# Reading a nanobody interface with MazF

The target is a Streptomycetaceae protein of the MazF family, whose members are the toxins of bacterial toxin–antitoxin systems.

Target sequence: MTPLARGQVWRVQLATKTRAVVIVESDAALEALPGTAVCMMIDETEGAPDTVVTIPLAHPVRGAAVAVDLTALTDKRLRVGEFLGTVDAETMDRISAALRVTLDLT

Starting nanobody sequence: EVQLVESGGGLVQPGGSLTLSCAASGFTGVFIVMAWYRQAPGKKRELVAGINSSGITIYMDSVKGRFTISRDNAKNSVYLQMNSLRAEDTAVYYCAALPRSRLRRGDLEQYWGQGTLVTVSS

Backbone model:
């Protein structure tokens, strides 16, 4: 079973529909605190805006990662879903930058 | 009506410096984020630097150490000090500002300026 890792994109079943999410929790925290992963929601609607807090994605899904839309999901919820791929390093740097400005982190 | 007006663009030699300024009018609050984007011919518009109301900054990798973003919350203004300019920095630079009252998940909107041209050429 492949470990959960930062940058992985999963399609997960939520209340009424499936949603794509990207794992934003550090690999160290995922290893030390198993059972959940902090994820950022991906908006797959057409025309998602490019802003400081919304990061455009082309792979593994087309959409925008929304830095203000964070949630913790259980490992079970993620693994019964579909693994879609991993966000590239440049895009993950943008996601990290958006989190810093969204959460007031130095 | 909110308006963002950029200034300070121009022609500069490689290794030179410019300061871009952007002033917002028609807004009585504080923008939660102000930012500079750029768009070179034939390329997508890309985020260059951003700064939140508390002064937390972000930079694209290619400008780290050369560019400095700052803001003056009392004036609703944002600045970009650009040093050690290179030919690849040639682009139209756009000011952007994100107000708290415009946040909506999955459909966030920023205000945009008209752009100011920076040309880095010998």
């Amino acid at each position: 079973m492949t470990p959960l890792a930062r940058g992985q994109v999963w399609r997960v079943q939520l209340a009424t529909k499936t949603r794509a999410v990207v794992i934003v929790e550090s690999d160290a925290a995922l290893e030390a605190l198993p059972g959940t992963a902090v994820c950022m929601m991906i908006d797959e609607t057409e025309g998602a805006p490019d802003t400081v807090v919304t990061i455009p994605l082309a792979h593994p899904v087309r959409g925008a990662a929304v830095a203000v839309d964070l949630t913790a999901l259980t490992d079970k919820r993620l693994r019964v879903g579909e693994f879609l791929g991993t966000v590239d390093a440049e895009t993950m740097d943008r996601i990290s930058a958006a989190l810093r400005v969204t959460l007031d982190l130095t | 009506e909110v308006q963002l007006v950029e200034s300070g663009g121009g022609l500069v030699q490689p290794g030179g410096s410019l300061t871009l300024s952007c002033a917002a009018s028609g807004f009585t609050g504080v923008f939660i984020v102000m930012a500079w984007y750029r768009q070179a011919p034939g390329k997508k518009r890309e985020l260059v630097a951003g700064i939140n109301s508390s002064g937390i900054t972000i930079y694209m990798d290619s400008v780290k150490g050369r560019f400095t973003i700052s803001r003056d919350n009392a004036k609703n203004s944002v600045y970009l000090q650009m040093n050690s300019l290179r030919a690849e920095d040639t682009a139209v630079y756009y000011c952007a500002a994100l107000p708290r009252s415009r946040l909506r998940r999955g459909d966030l909107e920023q205000y945009w300026g008209q752009g100011t041209l920076v040309t880095v050429s010998s």

The target site includes a loop from Pro49 to Val53, a helical face bearing Arg94, Ala97, Arg100 and Val101, and the tail from Asp104 to Thr106. Numbering is sequential along each chain and follows no antibody scheme. All structures and binding outcomes here are computed, and none has been tested experimentally. Every mutation is in the binder.

## Ser54→Leu

Following Ser54→Leu, how does the candidate compare with the starting design?

Prediction: It binds far worse. Ser54 in CDR2 hydrogen-bonds to target Asp104, and the leucine variant cannot be placed reliably on the target. Leucine has no hydroxyl to offer the carboxylate, which probably explains the loss.

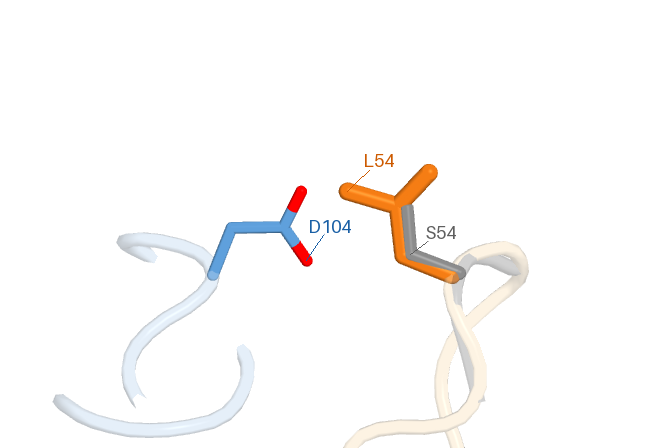
Ser54→Leu laid onto the earlier pose, with the old side chain gray, the new one orange and target Asp104 blue. The close-ups each come from a single predicted structure, whose polar contacts are dashed; the text counts only contacts that most of the models share.

## Ile56→Arg + Leu108→Val + Gln110→Leu

Does Ile56→Arg + Leu108→Val + Gln110→Leu affect binding?

Prediction: It seems to, and binding weakens greatly. Ile56 originally rests against target Arg100, Val101 and the tail, while binder Leu108 meets target Thr54 and binder Gln110 meets target Thr51. No dependable complex emerges, and the three effects cannot be separated.

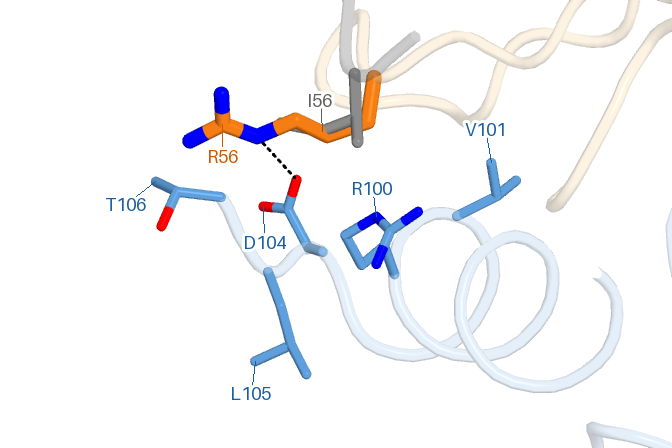
Ile56→Arg with target Arg100, Val101, Asp104, Leu105 and Thr106.

## Thr57→Pro + Asp107→Ser + Gln110→Leu

What verdict would you give Thr57→Pro + Asp107→Ser + Gln110→Leu?

Prediction: Very unfavorable, with binding far down. Beforehand, the Thr57 backbone hydrogen-bonds to target Arg100, Asp107 has no lasting partner, and Gln110 lies against target Thr51. Proline could disturb that backbone bond, but the candidate's placement is uncertain and the other mutations may contribute.

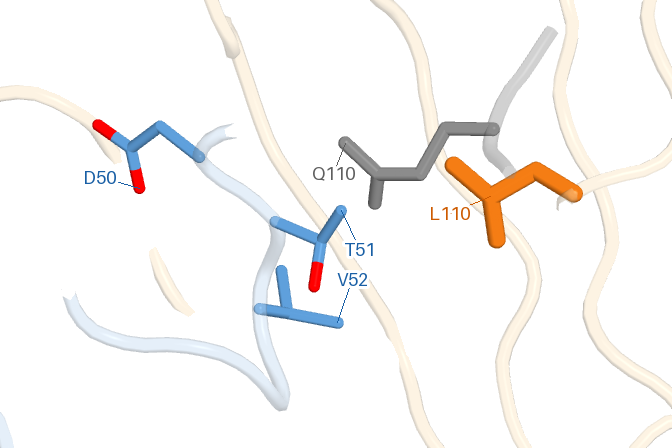
Gln110→Leu with target Asp50, Thr51 and Val52.

## Ile58→Met

Imagine the starting design with only Ile58→Met. How would its affinity compare?

Prediction: Higher affinity. Like isoleucine, Met58 in CDR2 contacts target Ala97 and Val101, but it also reaches Val52, suggesting that a longer, flexible side chain suits this nonpolar patch. Binder Met60 gains contact with target Arg94, although binder Tyr37 loses its hydrogen bond to the target Val52 backbone and binder Leu98 loosens from target Val53. This becomes the best design so far.

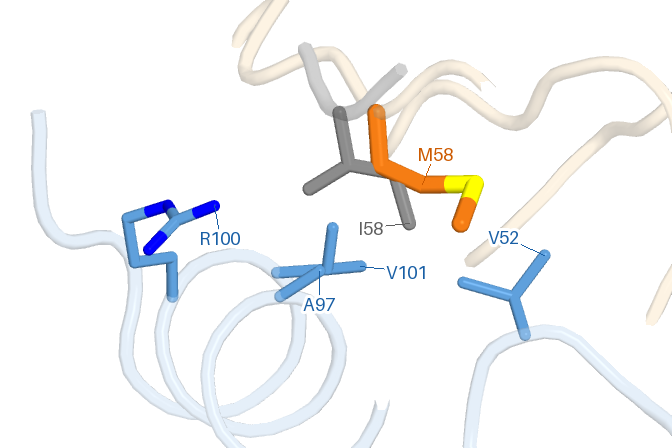
Ile58→Met with target Val52, Ala97, Arg100 and Val101.

## Gln110→Leu

Is the interaction likely to be reinforced by Gln110→Leu alone?

Prediction: No, it is likely to be severely undermined. Both side chains sit against target Thr51, so the contacts do not explain the drop. This CDR3 position may prefer a polar residue, and leucine may also have hurt the earlier combinations containing it.

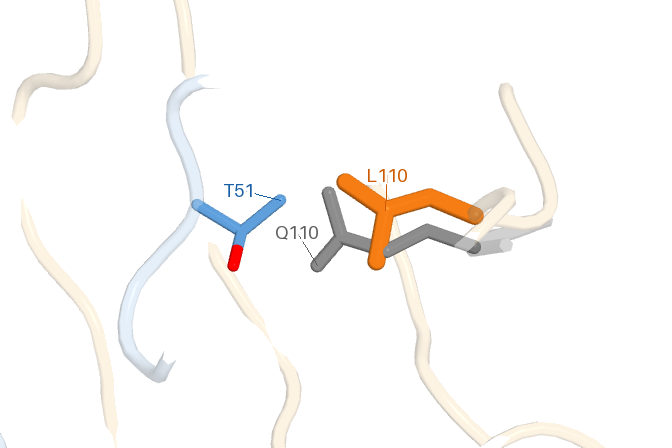
Gln110→Leu beside target Thr51.

## Gly50→Asp + Leu98→Val + Leu103→Ile

Can Gly50→Asp + Leu98→Val + Leu103→Ile out-bind the best design so far?

Prediction: No, it falls far short. The original residues only graze target Val52, Val53 and Val68, respectively, and the candidate has no trustworthy bound arrangement. A charge beside nonpolar Val52 is a plausible cause, though it is not tested alone.

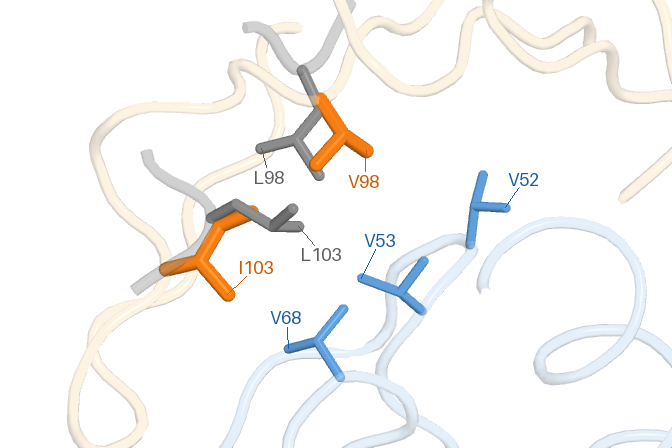
Leu103→Ile and Leu98→Val with target Val52, Val53 and Val68.

## Ile56→Arg + Met58→Ile + Leu108→Gly

Following Ile56→Arg + Met58→Ile + Leu108→Gly, how does the candidate compare with the best design so far?

Prediction: It binds far worse. Arg56 hydrogen-bonds to the target Leu105 backbone and still meets Thr106, but gives up packing against Arg100, Val101 and Asp104. Binder positions 58, 108 and 60 lose target Val52, Thr54 and Arg94, respectively. The lost packing apparently outweighs both the new bond and a contact gained between binder Arg105 and target Asp43.

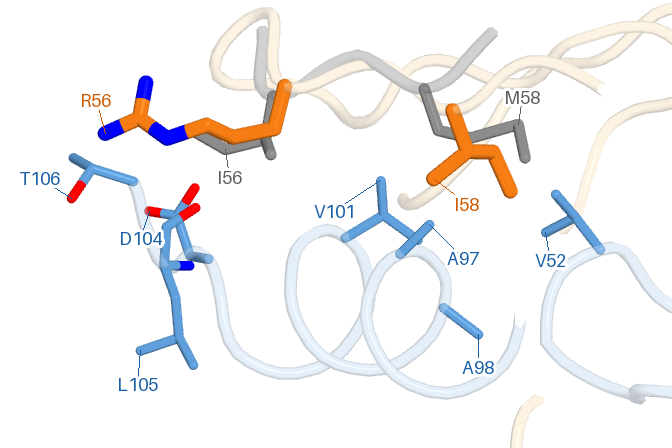
Ile56→Arg and Met58→Ile with target Val52, Ala97, Val101 and the Asp104–Thr106 tail.

## Ile32→Phe + Ala35→Met + Leu103→Ile

Does Ile32→Phe + Ala35→Met + Leu103→Ile affect binding?

Prediction: It seems to, and binding improves greatly. In CDR1, Phe32 reaches target Val53 and Val68 where isoleucine had no stable contact, and Met35 presses against target Thr51 and Val52 where alanine only brushed Val52. Ile103 sits more firmly on target Val68. Binder Leu47 and Leu108 pick up target Thr51 and Pro49, respectively, while Met58 loses target Val101.

Larger hydrophobic side chains plausibly cover this valine-rich surface better. All three mutations are carried forward.

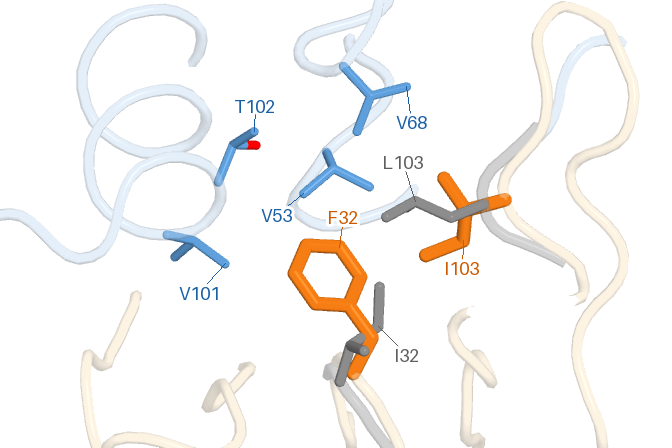
Leu103→Ile and Ile32→Phe with target Val53, Val68, Val101 and Thr102.

## Ile103→Leu

What verdict would you give the reversal Ile103→Leu?

Prediction: Neutral, with binding about flat. Either isomer now packs against target Val68, so the preceding gain probably comes from Phe32, Met35 or both. Ile103 stays.

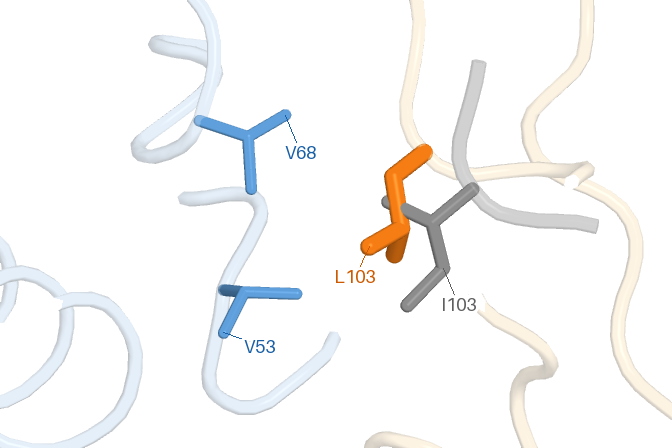
Ile103→Leu with target Val53 and Val68.

## Gly50→Phe

Imagine changing the best design so far only by Gly50→Phe. How would its affinity compare?

Prediction: Much lower affinity. Gly50 lies just within reach of target Val52, and phenylalanine leaves no convincing complex. There may be little room for a side chain here, which would also fit the Asp50 candidate.

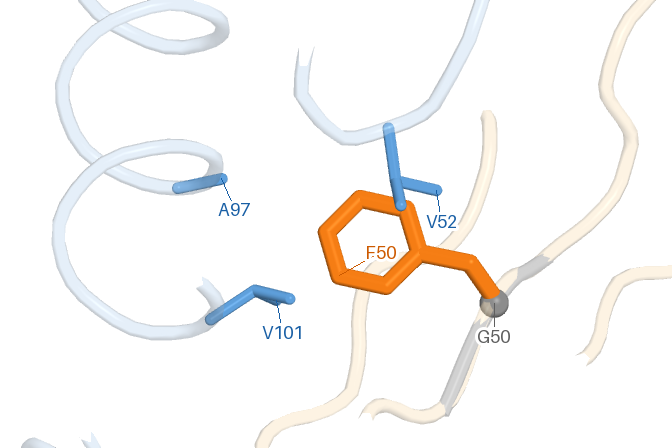
Gly50→Phe laid onto the earlier pose, with target Val52, Ala97 and Val101.

## Phe32→Ile + Arg105→His + Gln110→Leu

Is the interaction likely to be reinforced by Phe32→Ile + Arg105→His + Gln110→Leu?

Prediction: No, it is likely undermined. Ile32 gives up the ring's contacts with target Val53 and Val68. His105 skims target Asp43, where arginine had no consistent partner. Gln110 brushed target Pro49 and Thr51, and leucine brushes only Thr51. Both the missing ring and Leu110 are reasonable suspects.

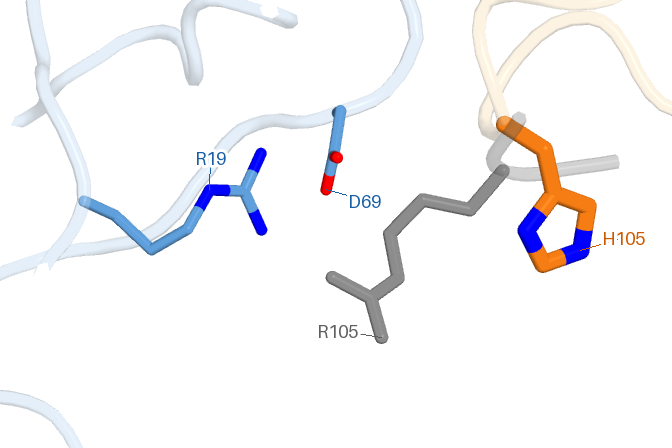
Arg105→His with target Arg19 and Asp69.

## Val33→Leu

Can the Val33→Leu candidate out-bind the best design so far?

Prediction: No, it falls short. Val33 rests on target Val52, and leucine keeps that contact while adding Val53. The contacts leave the decline unexplained, though the smaller valine may simply fit better.

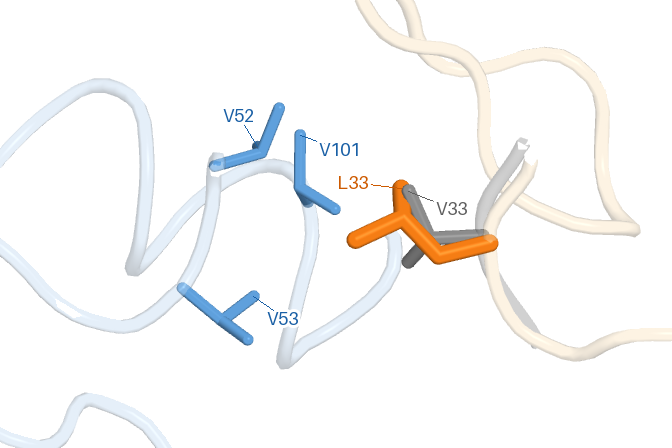
Val33→Leu with target Val52, Val53 and Val101.

## Arg105→Gln

Following Arg105→Gln, how does the candidate compare with the best design so far?

Prediction: It binds comparably. Neither side chain holds a persistent contact with the target, so the positive charge appears dispensable. The mutation is not kept.

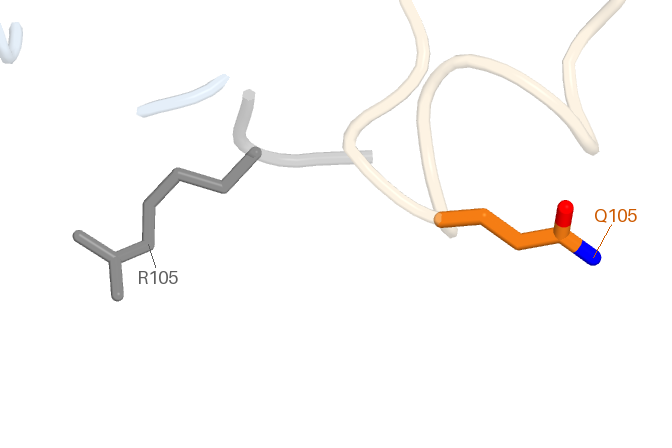
Arg105→Gln with the old binder laid onto the new pose and no target residue close enough to draw.

## Gln110→Glu

Does Gln110→Glu affect binding?

Prediction: It doesn't appear to. Glutamate settles against target Thr51, whereas glutamine lightly touches Pro49 and Thr51. Their similar shape and polarity may explain why glutamate is tolerated and leucine is not. Gln110 stays.

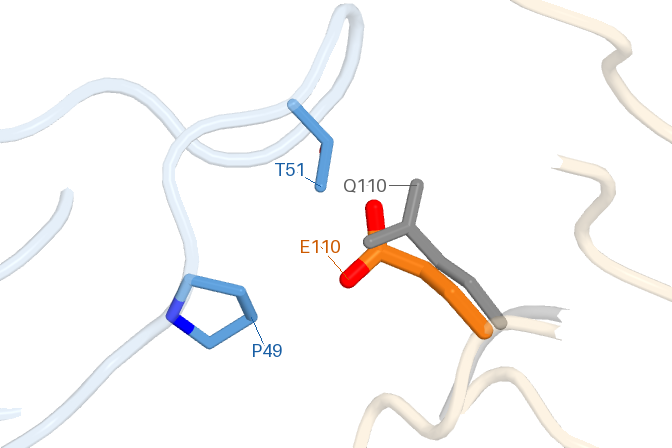
Gln110→Glu with target Pro49 and Thr51.

## Pro99→Asp + Arg100→Ala + Gln110→Glu

What verdict would you give Pro99→Asp + Arg100→Ala + Gln110→Glu?

Prediction: Neutral, with binding roughly unchanged. Binder positions 99 and 100 have no regular target partner before or after, which probably explains their tolerance. Glu110 trades glutamine's light contacts for packing against target Pro49. None of these mutations is kept.

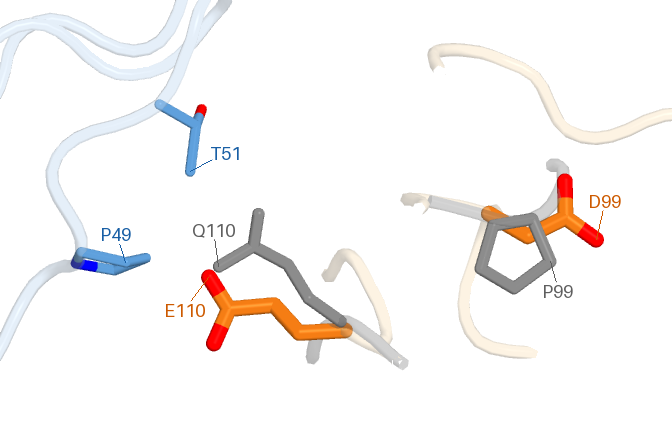
Gln110→Glu and Pro99→Asp with target Pro49 and Thr51.

## Arg105→Met

Imagine changing the best design so far only by Arg105→Met. How would its affinity compare?

Prediction: Higher affinity. Where arginine had no lasting contact, Met105 lies against target Asp43, and binder Ile103 gains target Val66. Since glutamine makes little difference, the benefit probably comes from methionine's packing more than from removing the charge. The mutation is kept.

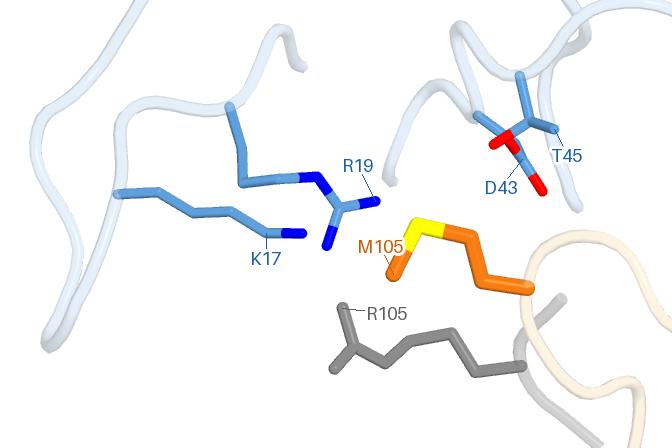
Arg105→Met with the old binder laid onto the new pose, near target Lys17, Arg19, Asp43 and Thr45.

## What this target wants from a binder

The best design overall carries Ile32→Phe + Ala35→Met + Ile58→Met + Leu103→Ile + Arg105→Met. It has a confidently modeled interface and is predicted to bind far better than the start.

Final sequence: EVQLVESGGGLVQPGGSLTLSCAASGFTGVFFVMMWYRQAPGKKRELVAGINSSGITMYMDSVKGRFTISRDNAKNSVYLQMNSLRAEDTAVYYCAALPRSRIRMGDLEQYWGQGTLVTVSS

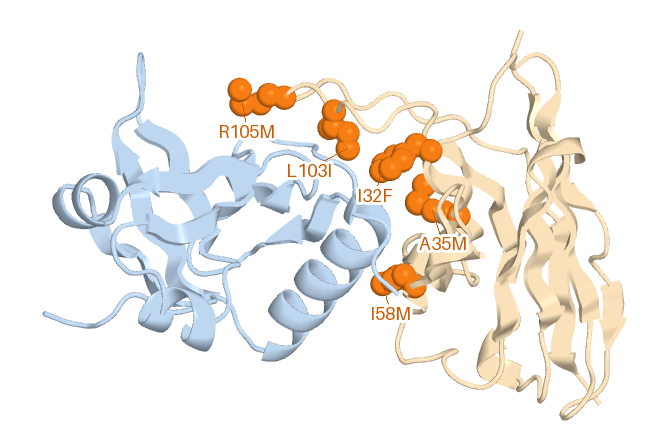
The final complex, with the target pale blue, the binder pale orange and side chains that differ from the start as orange spheres.

The predictions favor hydrophobic cover over target Thr51, Val52 and Val53, supplied by binder Phe32, Val33, Met35 and Leu47. Flexible Met58 bridges target Val52 and Ala97, while Met60 meets target Arg94. In CDR3, they favor isoleucine or leucine at 103 against target Val68 and methionine at 105 against target Asp43, with Leu108 resting on target Pro49.

Polar contacts complete the modeled interface. Binder Asn52 and Ser54 hydrogen-bond to target Asp104, while Asn52 and Tyr37 bond to the target backbone at Val101 and Asp50, respectively. Binder Ile56 packs where the target helix meets the tail.

The predictions also favor keeping glycine at binder position 50 and glutamine or glutamate at 110, and avoiding leucine at 33, 54 or 110. Arginine at 56 and proline at 57 look risky, although each appears only alongside other mutations.